Interviewer: The target is a bacterial DUF4258 domain-containing protein: MSKIGVHPRVARRHPEVTPEDVAAAMRGMISYRQRPTGEWLAVGLDGRGRLIELVYQYDEEDDFFFVFHGMTPPSGKTLRELGLER

The starting binder is this nanobody: EVQLVESGGGVVQPGGSLRLSCAASGFTLGNSDMYWYRQAAGIERELIASIFFDGDTNYVDSVKGRFTISRDNSENTMYLQMNSLRAEDTGLYYCAAKIYTITGVYKYWGQGTLVTVSS

Predicted structure:
Amino acid sequence: MSKIGVHPRVARRHPEVTPEDVAAAMRGMISYRQRPTGEWLAVGLDGRGRLIELVYQYDEEDDFFFVFHGMTPPSGKTLRELGLER
Amino acid sequence: EVQLVESGGGVVQPGGSLRLSCAASGFTLGNSDMYWYRQAAGIERELIASIFFDGDTNYVDSVKGRFTISRDNSENTMYLQMNSLRAEDTGLYYCAAKIYTITGVYKYWGQGTLVTVSS
Repeated sequence: MSKIGVHPRVARRHPEVTPEDVAAAMRGMISYRQRPTGEWLAVGLDGRGRLIELVYQYDEEDDFFFVFHGMTPPSGKTLRELGLER
Repeated sequence: EVQLVESGGGVVQPGGSLRLSCAASGFTLGNSDMYWYRQAAGIERELIASIFFDGDTNYVDSVKGRFTISRDNSENTMYLQMNSLRAEDTGLYYCAAKIYTITGVYKYWGQGTLVTVSS
């Protein structure tokens, strides 16, 4: 099972999203893409059924995800970028 | 730029102690995993201790109970406390960092500090 790390800024900026919520959303990911600048953007469902917008990096060598941003609900821009908004 | 500078190496008798430091610049330790490696003559560099961004640690069996890795985020410095030193601990000790950034994952190495355990 891949290990997930969460940057402390996530909770500082968005206290409604805990590290546990981020981990759940990463495991419940429904859409993702890698931006041209190298970071990954995703939306996932957390254990409370909320959609969480995520920005993360993946370390393929150690099979480890490090999450820099988590926010709920996802922004309209994120939903459009991931093809989730009609 | 990222730099890692080791210090604290020297000559010590068997059973003695040394404390190595790895001063980091160009990044903060809270976003990285940090490592100590050592290299004895004629042997490949071996990982001996790790401290992860969340504070978890790991050691190879040959140093467990004798060496302690730690860090001080306010000083941006990692340490290796080496107790009960043995002749086989002689070698060049390197610190390394794996830094997680939004755009990538990067690994950096220090230049090493020499530890000699001899009578």

Designer: Every structure and binding outcome here comes from computation, not measurement.

Interviewer: Numbering sequentially along each chain, the first round swaps the binder's V to I at position 105. What happens?

Designer: It is predicted to improve binding. In the binder's CDR3 loop, V105 rests against target D59, while isoleucine also reaches target Q57. Its extra carbon may fill that space more fully. This variant becomes the parent sequence, the best so far and the base for further swaps.

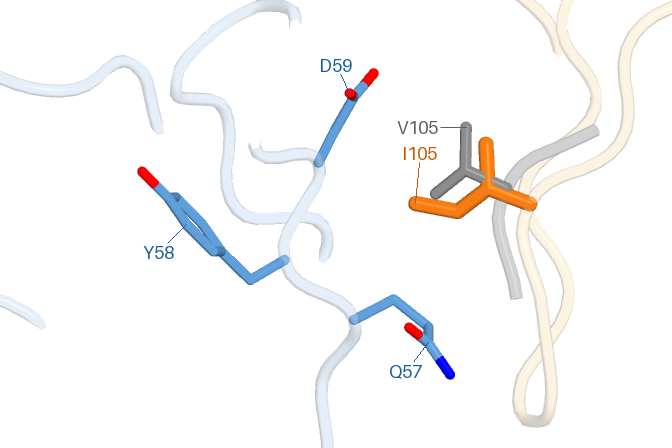
V to I at position 105 beside target Q57, Y58 and D59, with the old side chain gray, the new one orange and target residues blue. Only one of the repeated predictions is pictured each time, with dashes for its possible hydrogen bonds; some don't hold up in repeat predictions, and the text doesn't count them.

Interviewer: What about G to D at position 30, S to T at 32, N to D at 58 and I to A at 99, all together?

Designer: Predicted binding is about the same. These binder positions span all three CDR loops, but none keeps hold of the target before or after. Elsewhere, binder N31 meets target F66 and binder K107 forms a salt bridge with target E61, without a net benefit. The parent sequence stays.

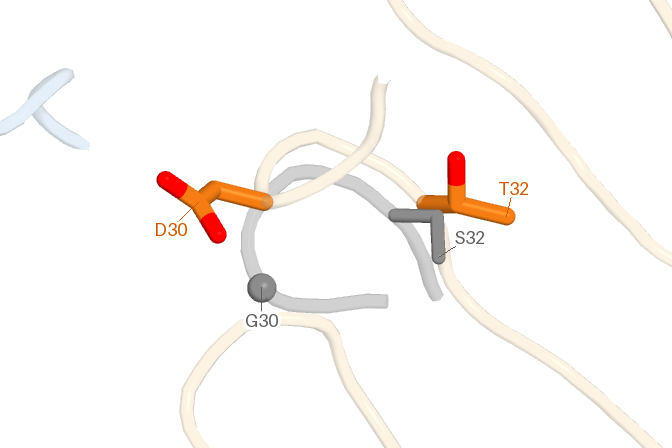
G to D at position 30 and S to T at position 32, with no target residue near enough to draw.

Interviewer: And K to H at position 107?

Designer: That is predicted to weaken binding, so lysine stays. K107, in CDR3, only grazes target E61. Histidine makes no lasting contact, and the binder sits differently on the target. Histidine is mostly uncharged at neutral pH, so lost attraction to the acidic surface may matter, though so faint a contact hardly settles the explanation.

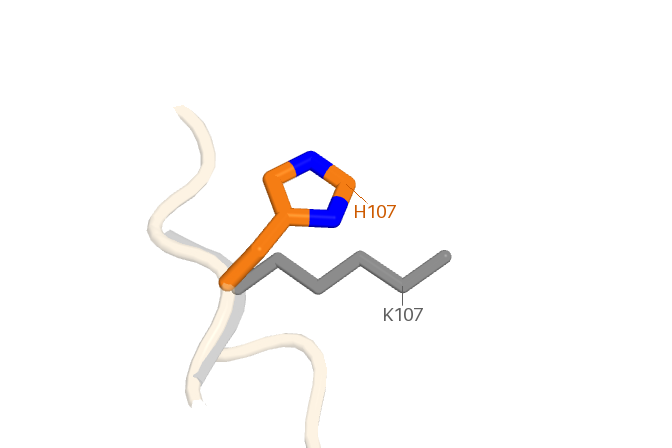
K to H at position 107, with the old binder laid onto the new pose and no target residue near enough to draw.

Interviewer: How does Y to N at position 100 fare?

Designer: Predicted binding is far weaker, and the swap is dropped. Y100, in CDR3, hydrogen-bonds to target D59 and lies against D59, F64 and F66. The asparagine variant cannot be placed reliably on the target, so its contacts are unknown. A small polar side chain probably cannot cover those two phenylalanines as the ring does.

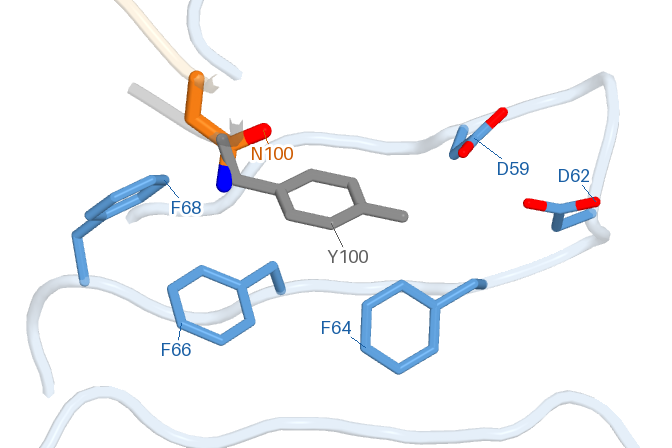
Y to N at position 100, laid onto the earlier design's pose, with target D59, D62, F64, F66 and F68.

Interviewer: What does N to L at position 31 do?

Designer: It is predicted to strengthen binding. This CDR1 residue trades a hydrogen bond to target H7 for packing against H7 and P8. Both rings offer surfaces that plausibly suit a nonpolar side chain, while an exposed hydrogen bond must compete with water. Binder I105 loses its contact with target Q57, yet the variant comes out ahead, and L31 joins the parent sequence.

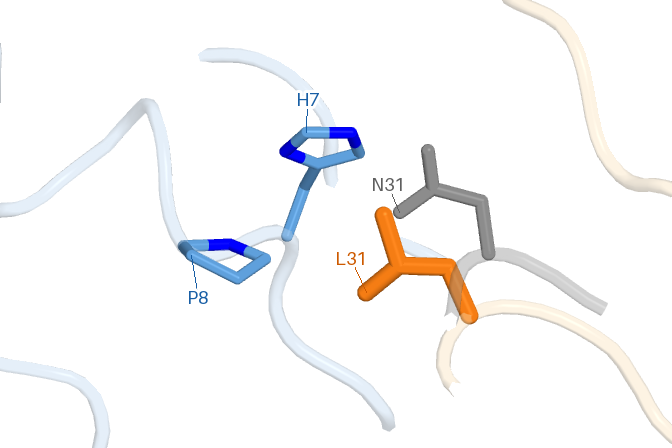
N to L at position 31 beside target H7 and P8.

Interviewer: And Y to F at position 100?

Designer: Predicted binding is essentially unchanged. Phenylalanine loses the hydrogen bond and packing with target D59 but still meets target F64 and F66, and binder I105 regains target Q57. This suggests that covering the aromatic patch matters more than the hydroxyl does. The parent sequence keeps Y100.

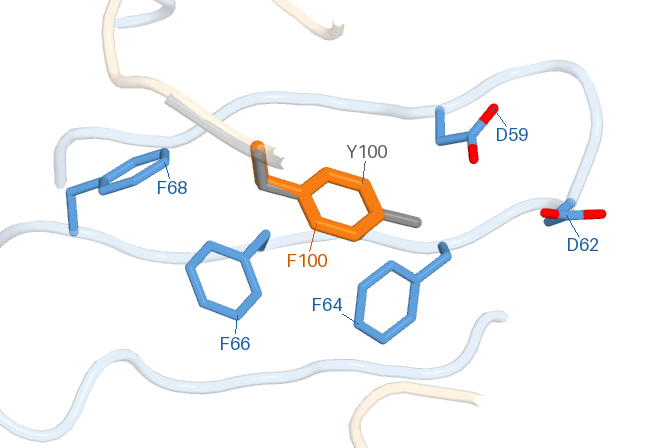
Y to F at position 100 among target D59, D62, F64, F66 and F68.

Interviewer: The next round swaps F to P at position 53. What follows?

Designer: It is predicted to impair binding. F53, in CDR2, covers target G5, V6 and F66, whereas proline touches target H7 and F68. Binder Y35 loses a hydrogen bond to target D62, and binder D56 loses a salt bridge to target K3. An unfavorable approach of binder D33 to target D59 also disappears, apparently without compensating. Proline is smaller and restricts the backbone, so it may shift how the binder sits. F53 stays.

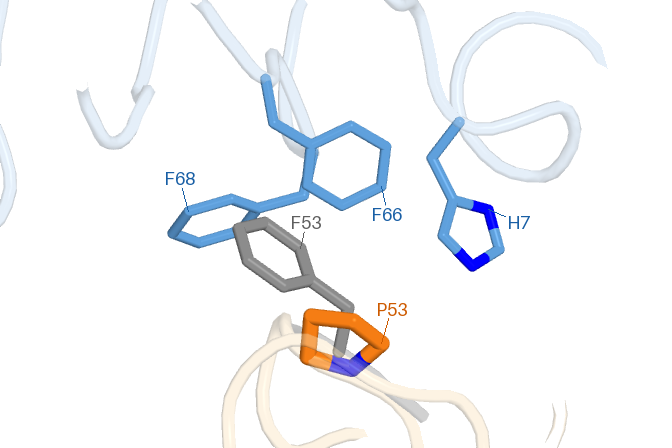
F to P at position 53, with the old binder laid onto the new pose, near target H7, F66 and F68.

Interviewer: What about D to L at position 56?

Designer: Predicted binding holds about level. D56, in CDR2, gives up its salt bridge with target K3, and leucine finds no steady partner. That bridge seems dispensable, perhaps because binder D54 also pairs with the same lysine. The swap is not carried forward.

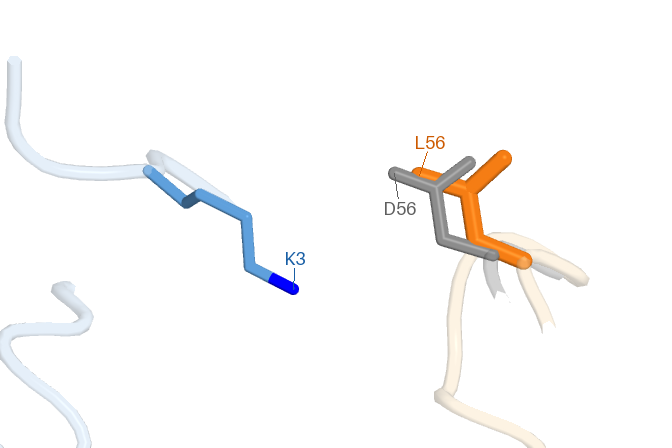
D to L at position 56 near target K3.

Interviewer: And I to L at position 102?

Designer: It makes little difference to predicted binding. Both residues at this CDR3 position touch target F68 and make a backbone hydrogen bond to target Q57. Leucine loses the contact with target E39, while binder I105 picks up Q57. The site appears to accept either nonpolar shape, and I102 stays.

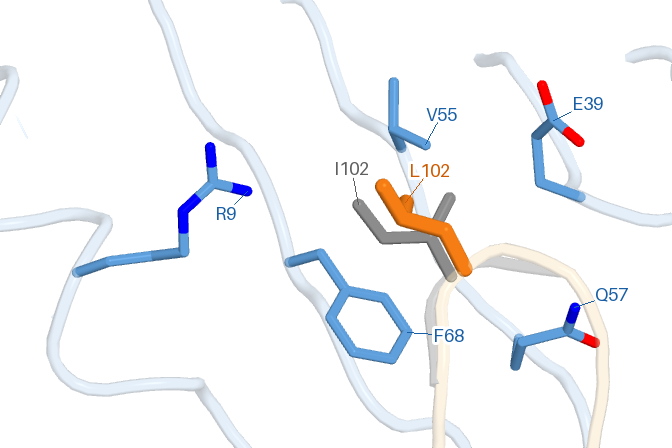
I to L at position 102 among target R9, E39, V55, Q57 and F68.

Interviewer: How does D to T at position 54 turn out?

Designer: Predicted binding is again about the same. D54, in CDR2, lies against target K3 and forms a salt bridge with it. Threonine does neither, and binder I105 again reaches target Q57. Taken with the round at position 56, this suggests that either aspartate can be spared individually. The parent sequence keeps both.

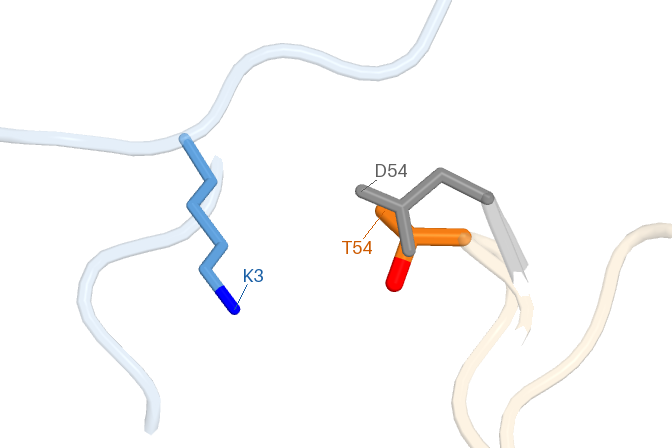
D to T at position 54 near target K3.

Interviewer: What does Y to N at position 100 do now that the parent sequence carries L31?

Designer: It is again predicted to weaken binding greatly, and it is dropped. Tyrosine engages target D59, F64 and F66, whereas asparagine leaves no trustworthy arrangement of the complex. The leucine in CDR1 apparently cannot make up for that loss.

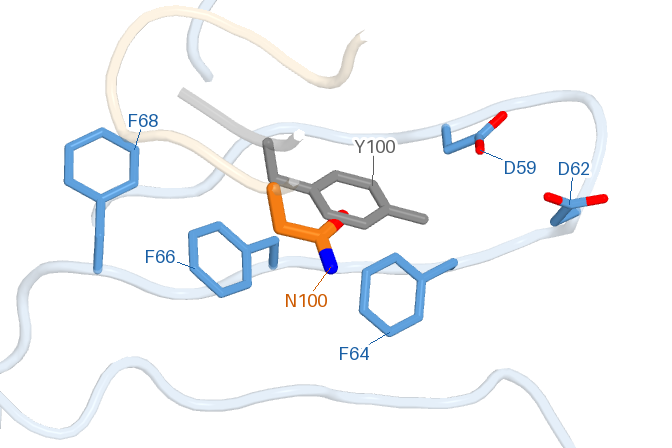
Y to N at position 100 with target D59, D62, F64, F66 and F68.

Interviewer: This round combines G to S at position 30, S to T at 32, D to L at 33 and F to P at 53. What happens?

Designer: Predicted binding is far stronger, and all four swaps enter the parent sequence. In CDR1, D33 holds a negative charge near target D59 and D62, which are also negative. Leucine removes that likely repulsion and nestles against D62. Binder position 53 moves from target G5, V6 and F66 to F64. Binder Y35 gains packing with target D62, and binder F52 with target K3 and F64. Binder positions 30 and 32 make no steady contact either way.

Relief of the repulsion is a plausible cause, but this round cannot assign credit to one swap. Proline at 53 alone is predicted to impair binding, so either its effect depends on its neighbors or the other swaps outweigh it.

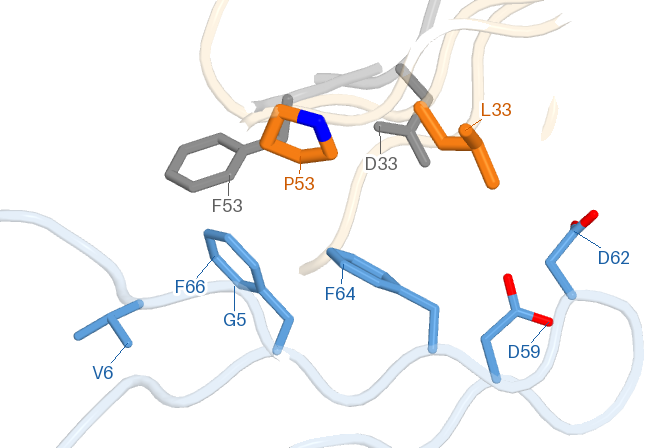
F to P at position 53 and D to L at position 33, with target G5, V6, D59, D62, F64 and F66.

Interviewer: What about L to N at position 33?

Designer: That is predicted to impair binding severely, so L33 stays. Leucine's contact with target D62 gives way to an asparagine contact with target F64. Asparagine is uncharged too, so avoiding a negative charge seems insufficient. The position probably needs a nonpolar side chain, as burying an amide without hydrogen-bond partners is costly.

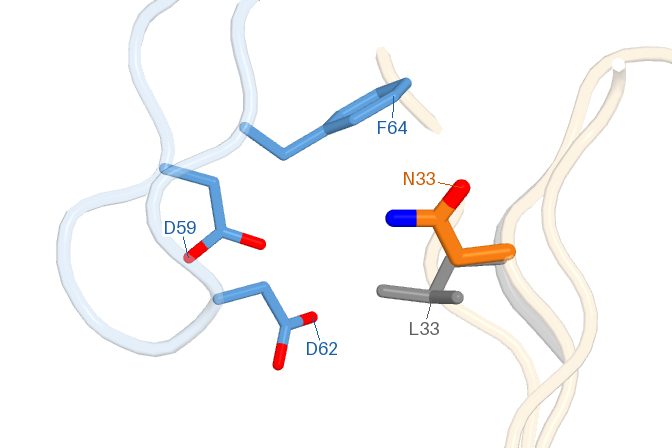
L to N at position 33 beside target D59, D62 and F64.

Interviewer: And L to I at position 33?

Designer: Predicted binding is comparable. Isoleucine keeps the contact with target D62 and adds target F64. Since asparagine also touches F64, the nonpolar character of the side chain looks more important than that contact or the exact branching. The parent sequence retains leucine.

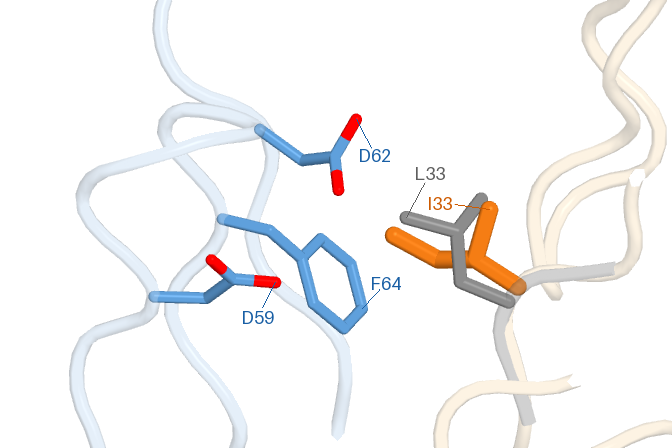
L to I at position 33 beside target D59, D62 and F64.

Interviewer: How about Y to N at position 35, F to L at 52, D to Q at 54 and Y to V at 100 together?

Designer: The combination is predicted to weaken binding and is set aside. Binder Y35 hydrogen-bonds to target D62 and presses against it, while N35 merely brushes it. Binder L52 keeps target K3 and F64. Binder Q54 exchanges the salt bridge to target K3 for hydrogen bonds to the backbone of target I4 and V6 and contact with G5. Binder V100 retains target F64 and F66 but trades D59 for Q57.

Elsewhere, binder D56 lets go of target K3, binder L33 gains target K3 and F64, and binder P53 gains target G5. The smaller side chains or the loss of both bridges to K3 could be responsible, but their effects cannot be separated here.

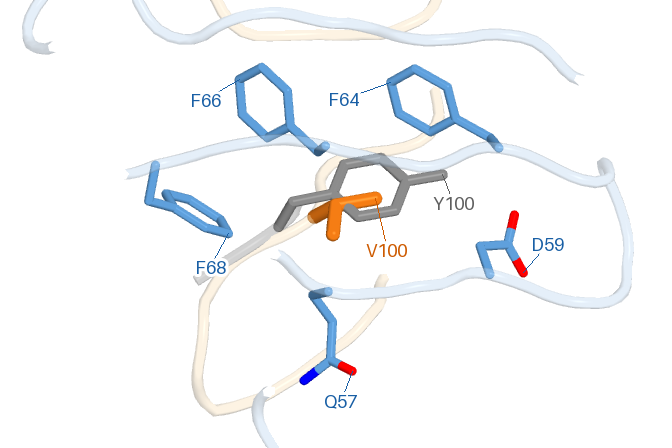
Y to V at position 100 among target Q57, D59, F64, F66 and F68.

Interviewer: And Y to F at position 100 on the current parent sequence?

Designer: Predicted binding barely moves. Phenylalanine loses the hydrogen bond to target D59 but still lies against D59, F64 and F66, and binder L33 gains target F64. Once more the hydroxyl appears optional. Y100 stays.

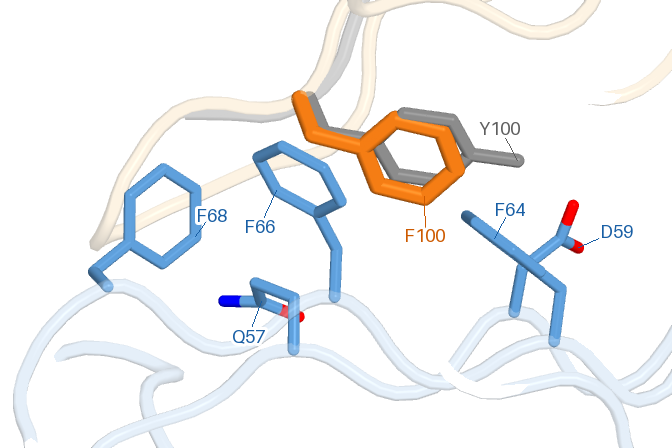
Y to F at position 100 among target Q57, D59, F64, F66 and F68.

Interviewer: Which design ranks best overall?

Designer: The one carrying S30, L31, T32, L33, P53 and I105. Its predicted binding is far stronger than the starting binder's, and its interface is modelled with confidence. Its sequence is: EVQLVESGGGVVQPGGSLRLSCAASGFTLSLTLMYWYRQAAGIERELIASIFPDGDTNYVDSVKGRFTISRDNSENTMYLQMNSLRAEDTGLYYCAAKIYTITGIYKYWGQGTLVTVSS

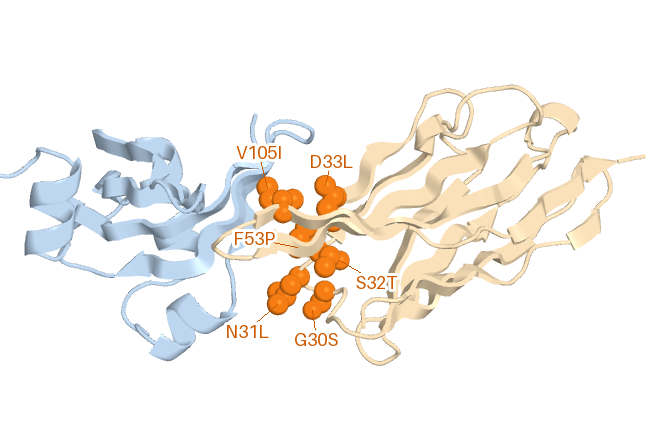
The whole final complex, with the target pale blue, the binder pale orange and side chains that differ from the start as orange spheres.

Interviewer: So what does this target want from a binder?

Designer: The predictions favor nonpolar side chains on and around target F64, F66 and F68. The clearest demands are at binder position 100, where tyrosine or phenylalanine serves, and position 33, where leucine or isoleucine does. They also favor leucine at 31 against target H7 and P8, and isoleucine over valine at 105, while 102 accepts isoleucine or leucine. Binder F52 and P53 both meet target F64, though proline is favored only alongside its accompanying CDR1 swaps.

Around that patch, binder K98 pairs with target D59, E61 and D62, and binder Y35 hydrogen-bonds to D62, although no round isolates either. Binder D54 and D56 face target K3, and each appears individually replaceable. The predictions argue against asparagine at 33 or 100, histidine in place of K107 and, less directly, a negative charge at 33 beside the target's aspartates.